The target is a polyketide synthase from Actinomycetes, possibly a single domain of the enzyme.

Target sequence: MPVVFLTAYYALRVLAQVQPGESVLVHAAAGGVGMAAVQLARLWGLEVFATASRGKWDTLHTMGCDNTHVADSRTLAFEETFWLTTEGRGVDVVLNSLAGEFTDASLRLLPRGGRFIEMGKTEFGTPRSLPRTILGWPTGLST

Starting minibinder sequence: DKTAGEKIFDGEKRYLKNNKPSKKTVKKEMKLFDKAYKEYGKDDPEFKKLHKDLMKLFKDYLQ

The two are predicted to dock like this:
């Protein structure tokens, strides 16, 4: 496993250019890259929101995520849960490794100017920042 | 042009310059990066170079 730490580091420092006080949603946060991302984000003073399967929530709690910042990665409940926890602010950055409707739900949590980072669905496994105009604005939902 | 390692180095240099994080935070970051290098990076020439360059950058910041 050459570099789960560097993958997370690159996503946060280089692509998202995170700043202290911002918030980040890490999908599949109990995986290797996800755990590295959570640790780095917490070190750098970010508010961390995380998804994982319920059997892995103890791992997230050990890393310092409380229950208002944790949700099941197998349902869309994270959208409402994190909207409520942020009191309608949403999150500043999404580190995404989930597919399909999870992408749409994650985009609904991003305010204008937020960054969506695709972590692992590329041919080479290299994170890439996806501009909002390319991601999502599904045809017929644009503003 | 730039490799992933070079982009990481440039990003860290920019972050230190613009955000001026506390020395305590930088010391913790340095330890995390060093641990990752020792666990995963010793056999990767790009990671080896990046580790060397980042350790120097961090040490210069901490003096």
């Amino acid at each position: 496993m050459p570099v789960v730490f560097l993958t997370a580091y690159y996503a946060l420092r280089v692509l998202a250019q995170v700043q202290p006080g911002e918030s980040v949603l890490v999908h599949a946060a109990a995986g290797g890259v996800g755990m590295a991302a959570v640790q780095l984000a917490r070190l750098w003073g970010l508010e961390v929101f995380a998804t994982a399967s319920r059997g892995k929530w103890d791992t997230l709690h050990t890393m310092g995520c409380d229950n208002t910042h944790v949700a099941d990665s197998r349902t869309l409940a994270f959208e409402e849960t994190f909207w409520l926890t942020t009191e309608g602010r949403g999150v500043d950055v999404v580190l995404n490794s989930l597919a399909g409707e999870f992408t749409d739900a994650s985009l609904r949590l991003l305010p204008r100017g937020g960054r969506f980072i695709e972590m692992g669905k590329t041919e080479f496994g290299t994170p890439r920042s996806l501009p909002r105009t390319i991601l999502g604005w599904p045809t017929g939902l644009s503003t | 042009d730039k490799t992933a390692g070079e982009k990481i180095f440039d990003g860290e240099k920019r972050y230190l310059k613009n955000n001026k994080p506390s020395k305590k935070t930088v010391k913790k970051e340095m330890k995390l990066f060093d641990k990752a290098y020792k666990e995963y990076g010793k056999d990767d020439p790009e990671f080896k170079k990046l580790h060397k360059d980042l350790m120097k950058l961090f040490k210069d910041y901490l003096q």

Every structure and binding effect described here is predicted by computation, not measured.

## Step 1: E29Y

E29, in the binder's second helix, hydrogen-bonds to and packs against target Y9 and W44, and forms a salt bridge with target R13. Set against the starting design, our first incumbent, the E29Y variant shows inferior predicted binding and is dropped. It yields no reliable pose. Tyrosine cannot form the salt bridge, and in this setting its ring apparently offers too little in exchange.

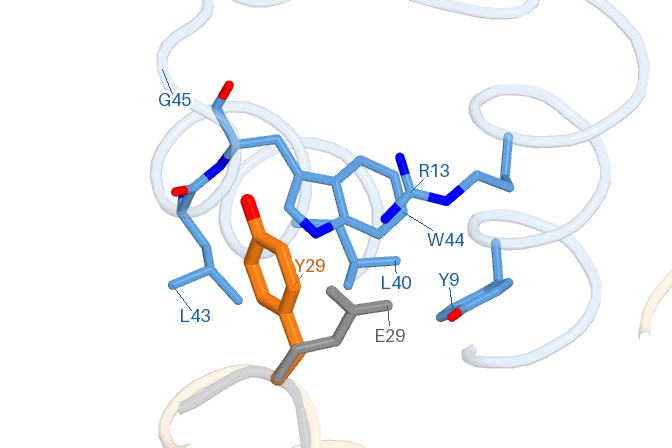
E29Y overlaid on the earlier pose near target Y9, R13 and W44, with the old side chain gray, the new one orange and target residues blue. Here and below, any dashes link polar atoms that lie close in one sampled model; only those that persist from model to model count as bonds in the text.

## Step 2: L32F

Consider L32F, which enlarges a helix 2 leucine resting on target F5. Relative to the incumbent, predicted affinity is lowered, and the leucine stays. The variant cannot be placed with confidence, so no contacts explain the loss.

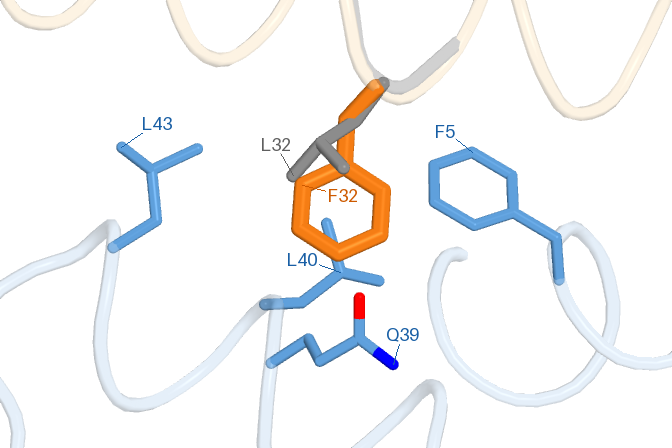
L32F overlaid on the earlier pose, with target F5, Q39, L40 and L43.

## Step 3: G11A/L32F

The same substitution at the leucine facing target F5 is now paired with G11A in helix 1, where the glycine only grazes target R13. Once both are made, the binder is expected to grip the target more tightly than the incumbent, which it replaces.

Binder A11 packs against target R13 and V14, while F32 reaches beyond target F5 to Q39, L40 and L43. Elsewhere, binder Y15 gains contact with target P20, and E29 stops packing on target Y9. Since L32F alone is unfavorable, the alanine makes the difference when F32 is present, perhaps by steadying its helix and filling a small gap. G11A is not tested alone.

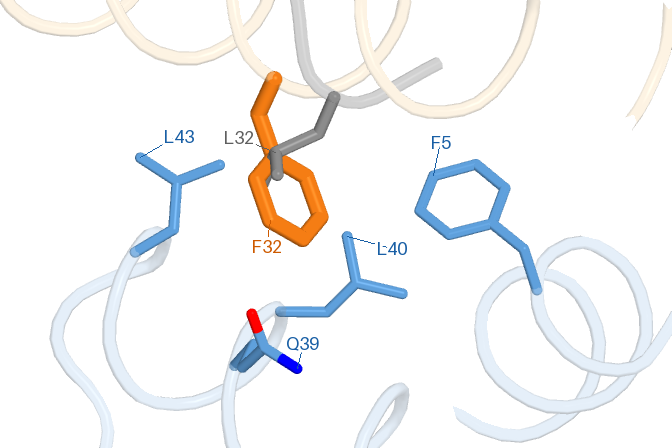
The L32F substitution of the pair, with target F5, Q39, L40 and L43.

## Step 4: F33Q

F33, in binder helix 2, lies against target F5, L6 and Y9. The predicted affinity of F33Q comes out about level with the incumbent's, and phenylalanine is retained. Glutamine gives up target F5 and L6 but packs on and hydrogen-bonds to Y9, while binder D44 picks up target V3. The new interactions plausibly offset the lost hydrophobic packing.

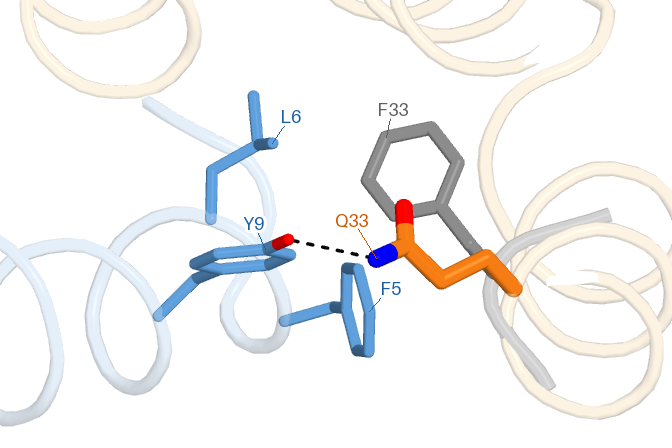
F33Q with target F5, L6 and Y9.

## Step 5: A11I

A11I puts a branched side chain where the binder's alanine meets target R13 and V14. By the model's reckoning, this is a much weaker binder than the incumbent, and it is discarded. No dependable pose emerges. The likely cause is crowding where helix 1 runs close to the target.

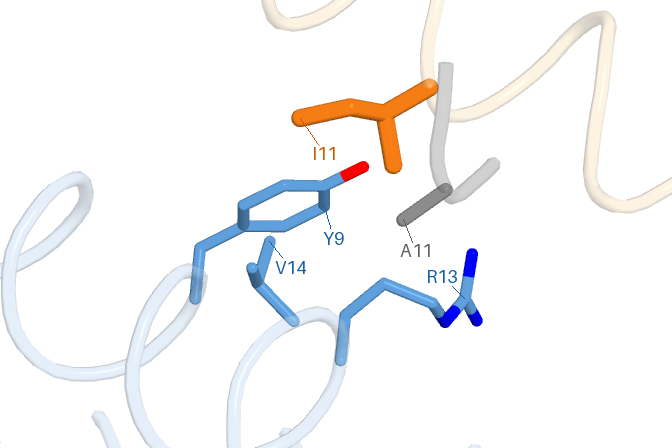
A11I with target Y9, R13 and V14.

## Step 6: K7A/F47I

Binder K7, in helix 1, lies along target Y10 and V14, and F47, in helix 3, covers target F5 and L6. K7A/F47I is predicted to weaken binding greatly, so the incumbent stands. The complex has no trustworthy pose. Both substitutions remove nonpolar surface, which may explain the loss, but their effects cannot be separated.

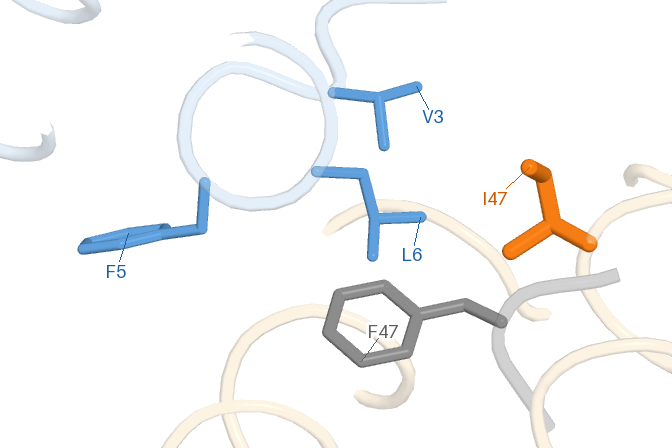
The F47I substitution of the pair, with target V3, F5 and L6.

## Step 7: F32Q

The binder's F32 ring spans target F5, Q39, L40 and L43. When F32Q is compared with the incumbent, its computed binding is far inferior, and it is rejected. Its position on the target is uncertain. A polar amide is probably a poor partner for this largely hydrophobic patch.

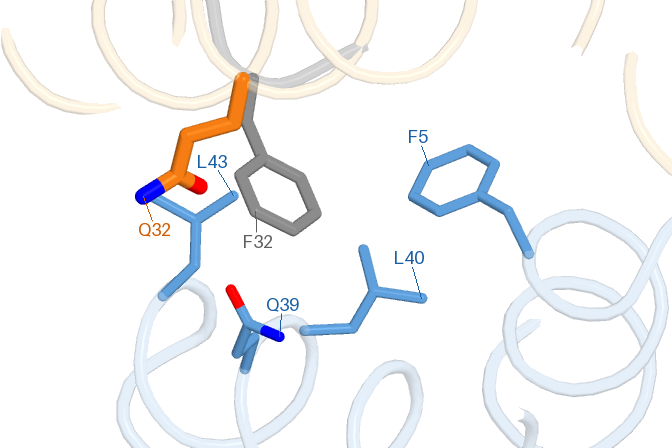
F32Q overlaid on the earlier pose, with target F5, Q39, L40 and L43.

## Step 8: F32V

Now consider F32V, which offers the same patch, target F5, Q39, L40 and L43, a small hydrophobic residue. Predicted affinity is lowered relative to the incumbent, though less than with glutamine, and F32 stays. Again no pose is reliable. Valine has suitable chemistry but is presumably too short to span the patch.

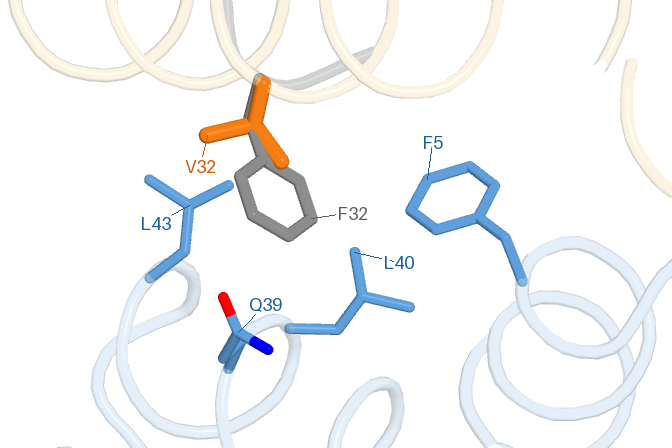
F32V overlaid on the earlier pose, with target F5, Q39, L40 and L43.

## Step 9: Y15F

Y15, in binder helix 1, packs against target R13 and the loop residue P20. With Y15F in place, the binder is expected to hold the target more tightly, and it becomes the incumbent. F15 keeps the same partners, so the contacts do not explain the gain. One possibility is that the hydroxyl, which had no hydrogen bond to the target, was costly to remove from water.

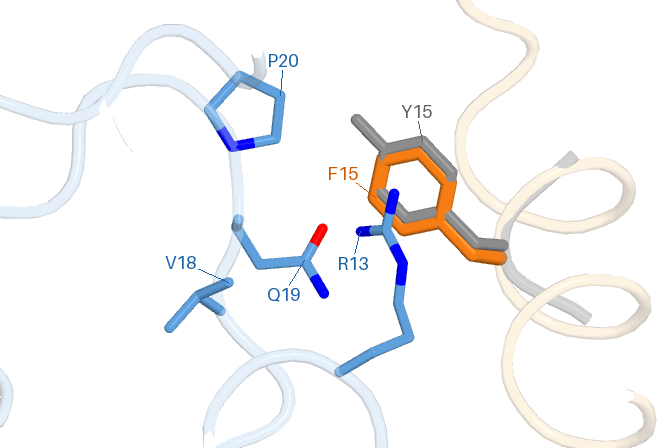
Y15F with target R13, V18, Q19 and P20.

## Step 10: E29M

In the incumbent, E29 hydrogen-bonds to target Y9 and W44, pairs with R13, and packs on L43 and W44. With E29M, predicted affinity goes down, and the glutamate is kept. Methionine preserves the packing but none of the polar bonds. Binder F33 also loses target Y9, and binder D44 loses target P2. A slender, flexible side chain seems unable to repay what is given up.

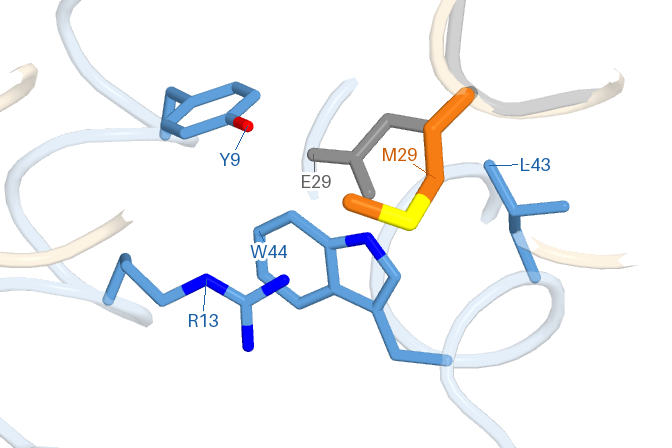
E29M with target Y9, R13, L43 and W44, the old binder overlaid on the new pose.

## Step 11: A36Q

A36, in binder helix 2, touches target F5. The model rates A36Q a stronger binder than the incumbent, and the substitution is carried forward. Glutamine still packs on target F5, with no new hydrogen bond to the target, while binder D44 loses target P2. The longer side chain may cover the ring more fully, but the contacts offer no clear explanation.

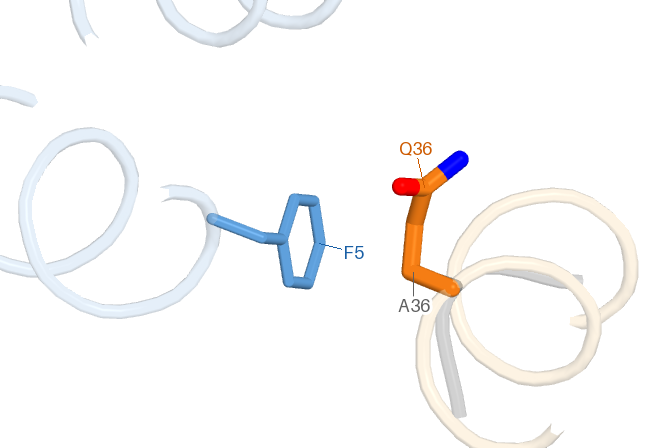
A36Q beside target F5.

## Step 12: F33S

F33S shortens the binder residue that rests on target F5, L6 and Y9. The calculation predicts greatly weakened binding, and the incumbent is unchanged. Serine touches only target F5, although binder L54 now reaches target Y9. Unlike glutamine in step 4, serine seems too short to replace the ring's packing with a hydrogen bond to that tyrosine.

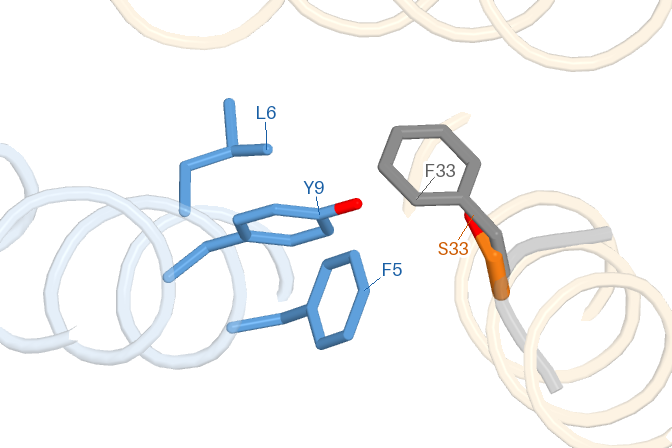
F33S with target F5, L6 and Y9.

## Step 13: E29R

E29R reverses the charge of a binder residue that bonds to target Y9 and R13 and packs on L43 and W44. Against the incumbent, its modelled binding proves far inferior, and it is set aside. No convincing pose is found. The salt bridge with target R13 probably gives way to repulsion between two arginines.

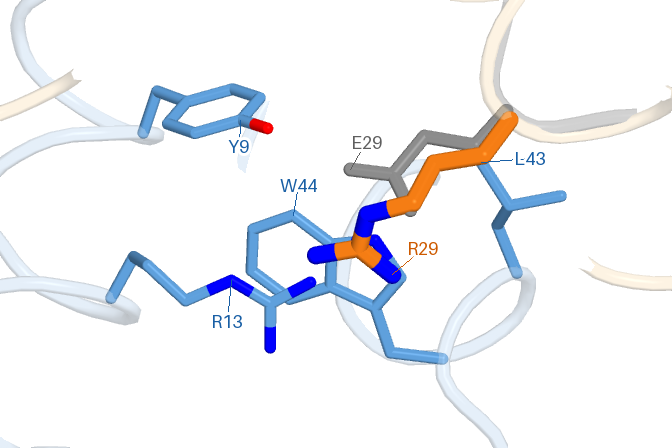
E29R overlaid on the earlier pose, with target Y9, R13, L43 and W44.

## Step 14: A11Q

Take A11Q, which places a longer, polar residue against target R13 and V14. Predicted affinity falls far below the incumbent's, and alanine remains. The binder cannot be positioned reliably. Isoleucine and glutamine differ in polarity yet fare alike, which suggests that size is the constraint here.

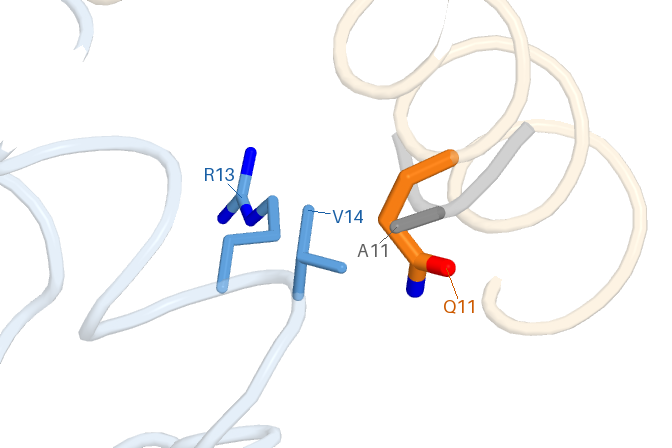
A11Q with target R13 and V14.

## Step 15: I8F/E12M

In binder helix 1, I8 packs on target Y9, Y10 and V14, while E12 hydrogen-bonds to target Y9 and forms a salt bridge with R13. Once I8F/E12M is made, the expected grip is much looser than the incumbent's, and neither substitution is kept. The pose is unresolved. Crowding by the ring, loss of the glutamate's polar bonds, or both could be responsible.

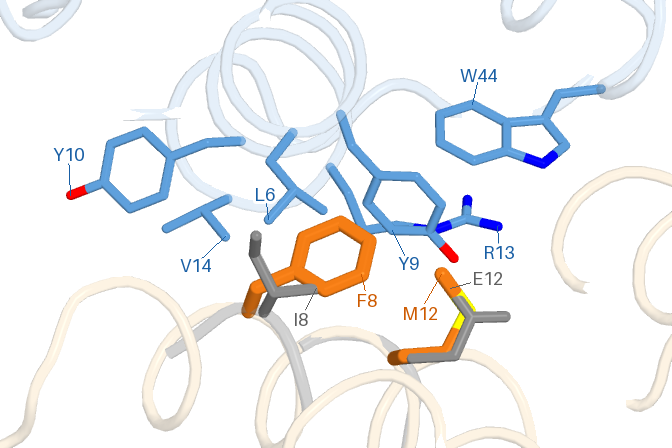
I8F/E12M overlaid on the earlier pose, with target L6, Y9, Y10, R13, V14 and W44.

## Step 16: F15W

F15W enlarges the binder ring that lies against target R13 and P20. Predicted affinity drops sharply, so F15 stays. Yet tryptophan keeps both partners, adds target W44 and hydrogen-bonds to the backbone of target V18. These contacts do not account for the result, though the bulkier ring may strain the fit. Additional contacts need not mean a better design.

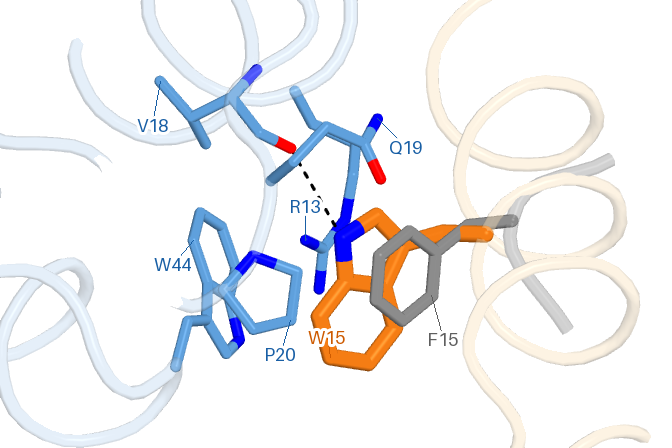
F15W with target R13, V18, P20 and W44.

## Step 17: K28R/F47L

Binder K28, in helix 2, merely brushes target L43, while F47 packs on target V3, F5 and L6. By the model's estimate, K28R/F47L is a far weaker binder than the incumbent, and it goes no further. It gives no credible pose. Leucine may cover less of the target than the ring does, but this pair alone cannot assign the loss to either substitution.

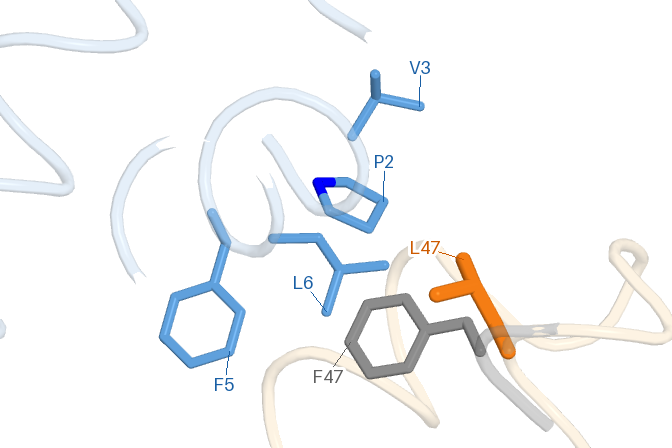
The F47L substitution of the pair, with target P2, V3, F5 and L6.

## Step 18: E29Y

Binder E29 still hydrogen-bonds to target Y9, pairs with R13 and packs on L43 and W44. Made in the present incumbent, E29Y is predicted to strengthen binding, and it is adopted.

Y29 packs on target L43 and W44 without the glutamate's polar bonds. Its partners match those of methionine in step 10, so the broad, rigid ring may simply fit them better. The same substitution was unfavorable in step 1, before G11A, Y15F, L32F and A36Q. Together these may hold the binder where the ring can pack well, making the salt bridge dispensable.

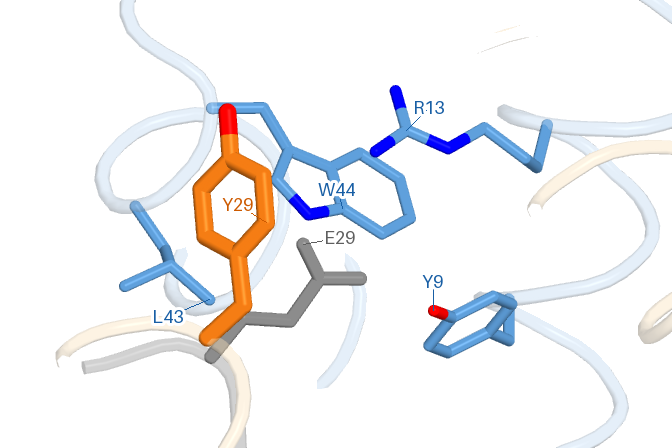
E29Y with target Y9, R13, L43 and W44.

## Step 19: F47L

F47L is now made alone, at a binder ring that contacts target P2, F5 and L6. Compared with the incumbent, its predicted binding is inferior, and F47 is retained. Leucine only skims target P2, V3 and L6. Binder F33 trades target L6 for L43, while binder I8 gains target L6 and binder L54 gains target Y9. The interface appears to resettle without making up for the missing ring.

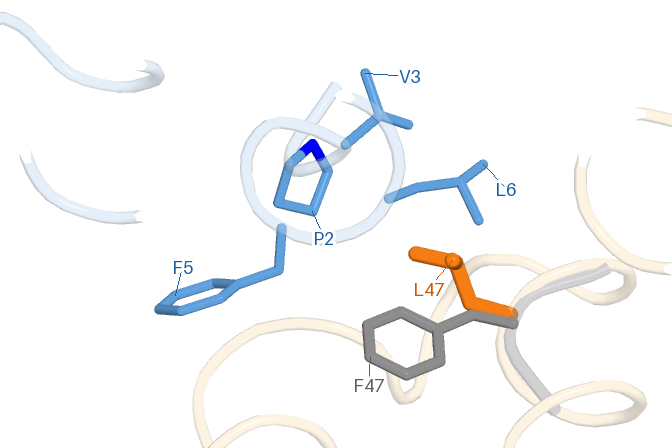
F47L with target P2, V3, F5 and L6.

## What the target wants

The best design overall is the variant from step 18, G11A/Y15F/E29Y/L32F/A36Q. It has a confidently modelled interface and is predicted to bind far better than the starting design.

Final sequence: DKTAGEKIFDAEKRFLKNNKPSKKTVKKYMKFFDKQYKEYGKDDPEFKKLHKDLMKLFKDYLQ

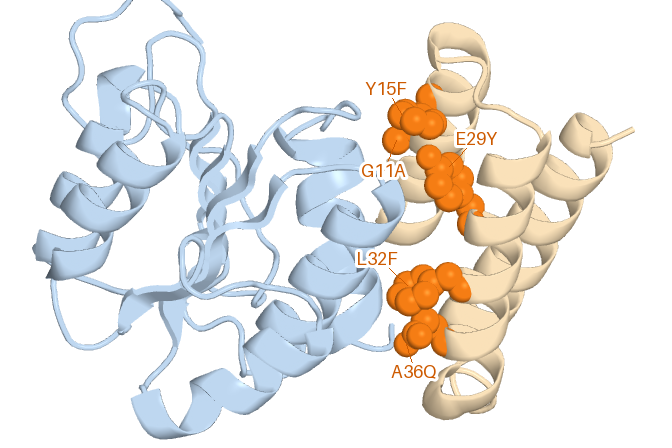
The final complex, with the target pale blue, the binder pale orange and the side chains that differ from the start as orange spheres.

The predictions favor aromatic side chains from binder helices 2 and 3 over the target's hydrophobic surface. F32 spans target F5, Q39, L40 and L43, Y29 rests on target L43 and W44, and F47 covers target P2, F5 and L6. Binder F33 packs on target F5, L6 and Y9, though glutamine serves about as well. Glutamine is also preferred to alanine at binder position 36, beside target F5.

In helix 1, they favor a close fit: alanine at position 11 against target R13 and V14, and phenylalanine at position 15 against target R13 and P20. Binder K7 and I8 pack on target Y10 and V14, and E12 bonds to target Y9 and R13, but none of these three is tested singly. The contacts of binder A4 with target Y10, N19 with target Q19, and L50 with target L6 are untested.

The predictions disfavor bulk at binder position 11, tryptophan at 15, arginine or methionine at 29, valine or glutamine at 32, serine at 33 and leucine at 47. Context also matters: F32 and Y29 are each unfavorable alone in the starting design, yet both belong to the best one.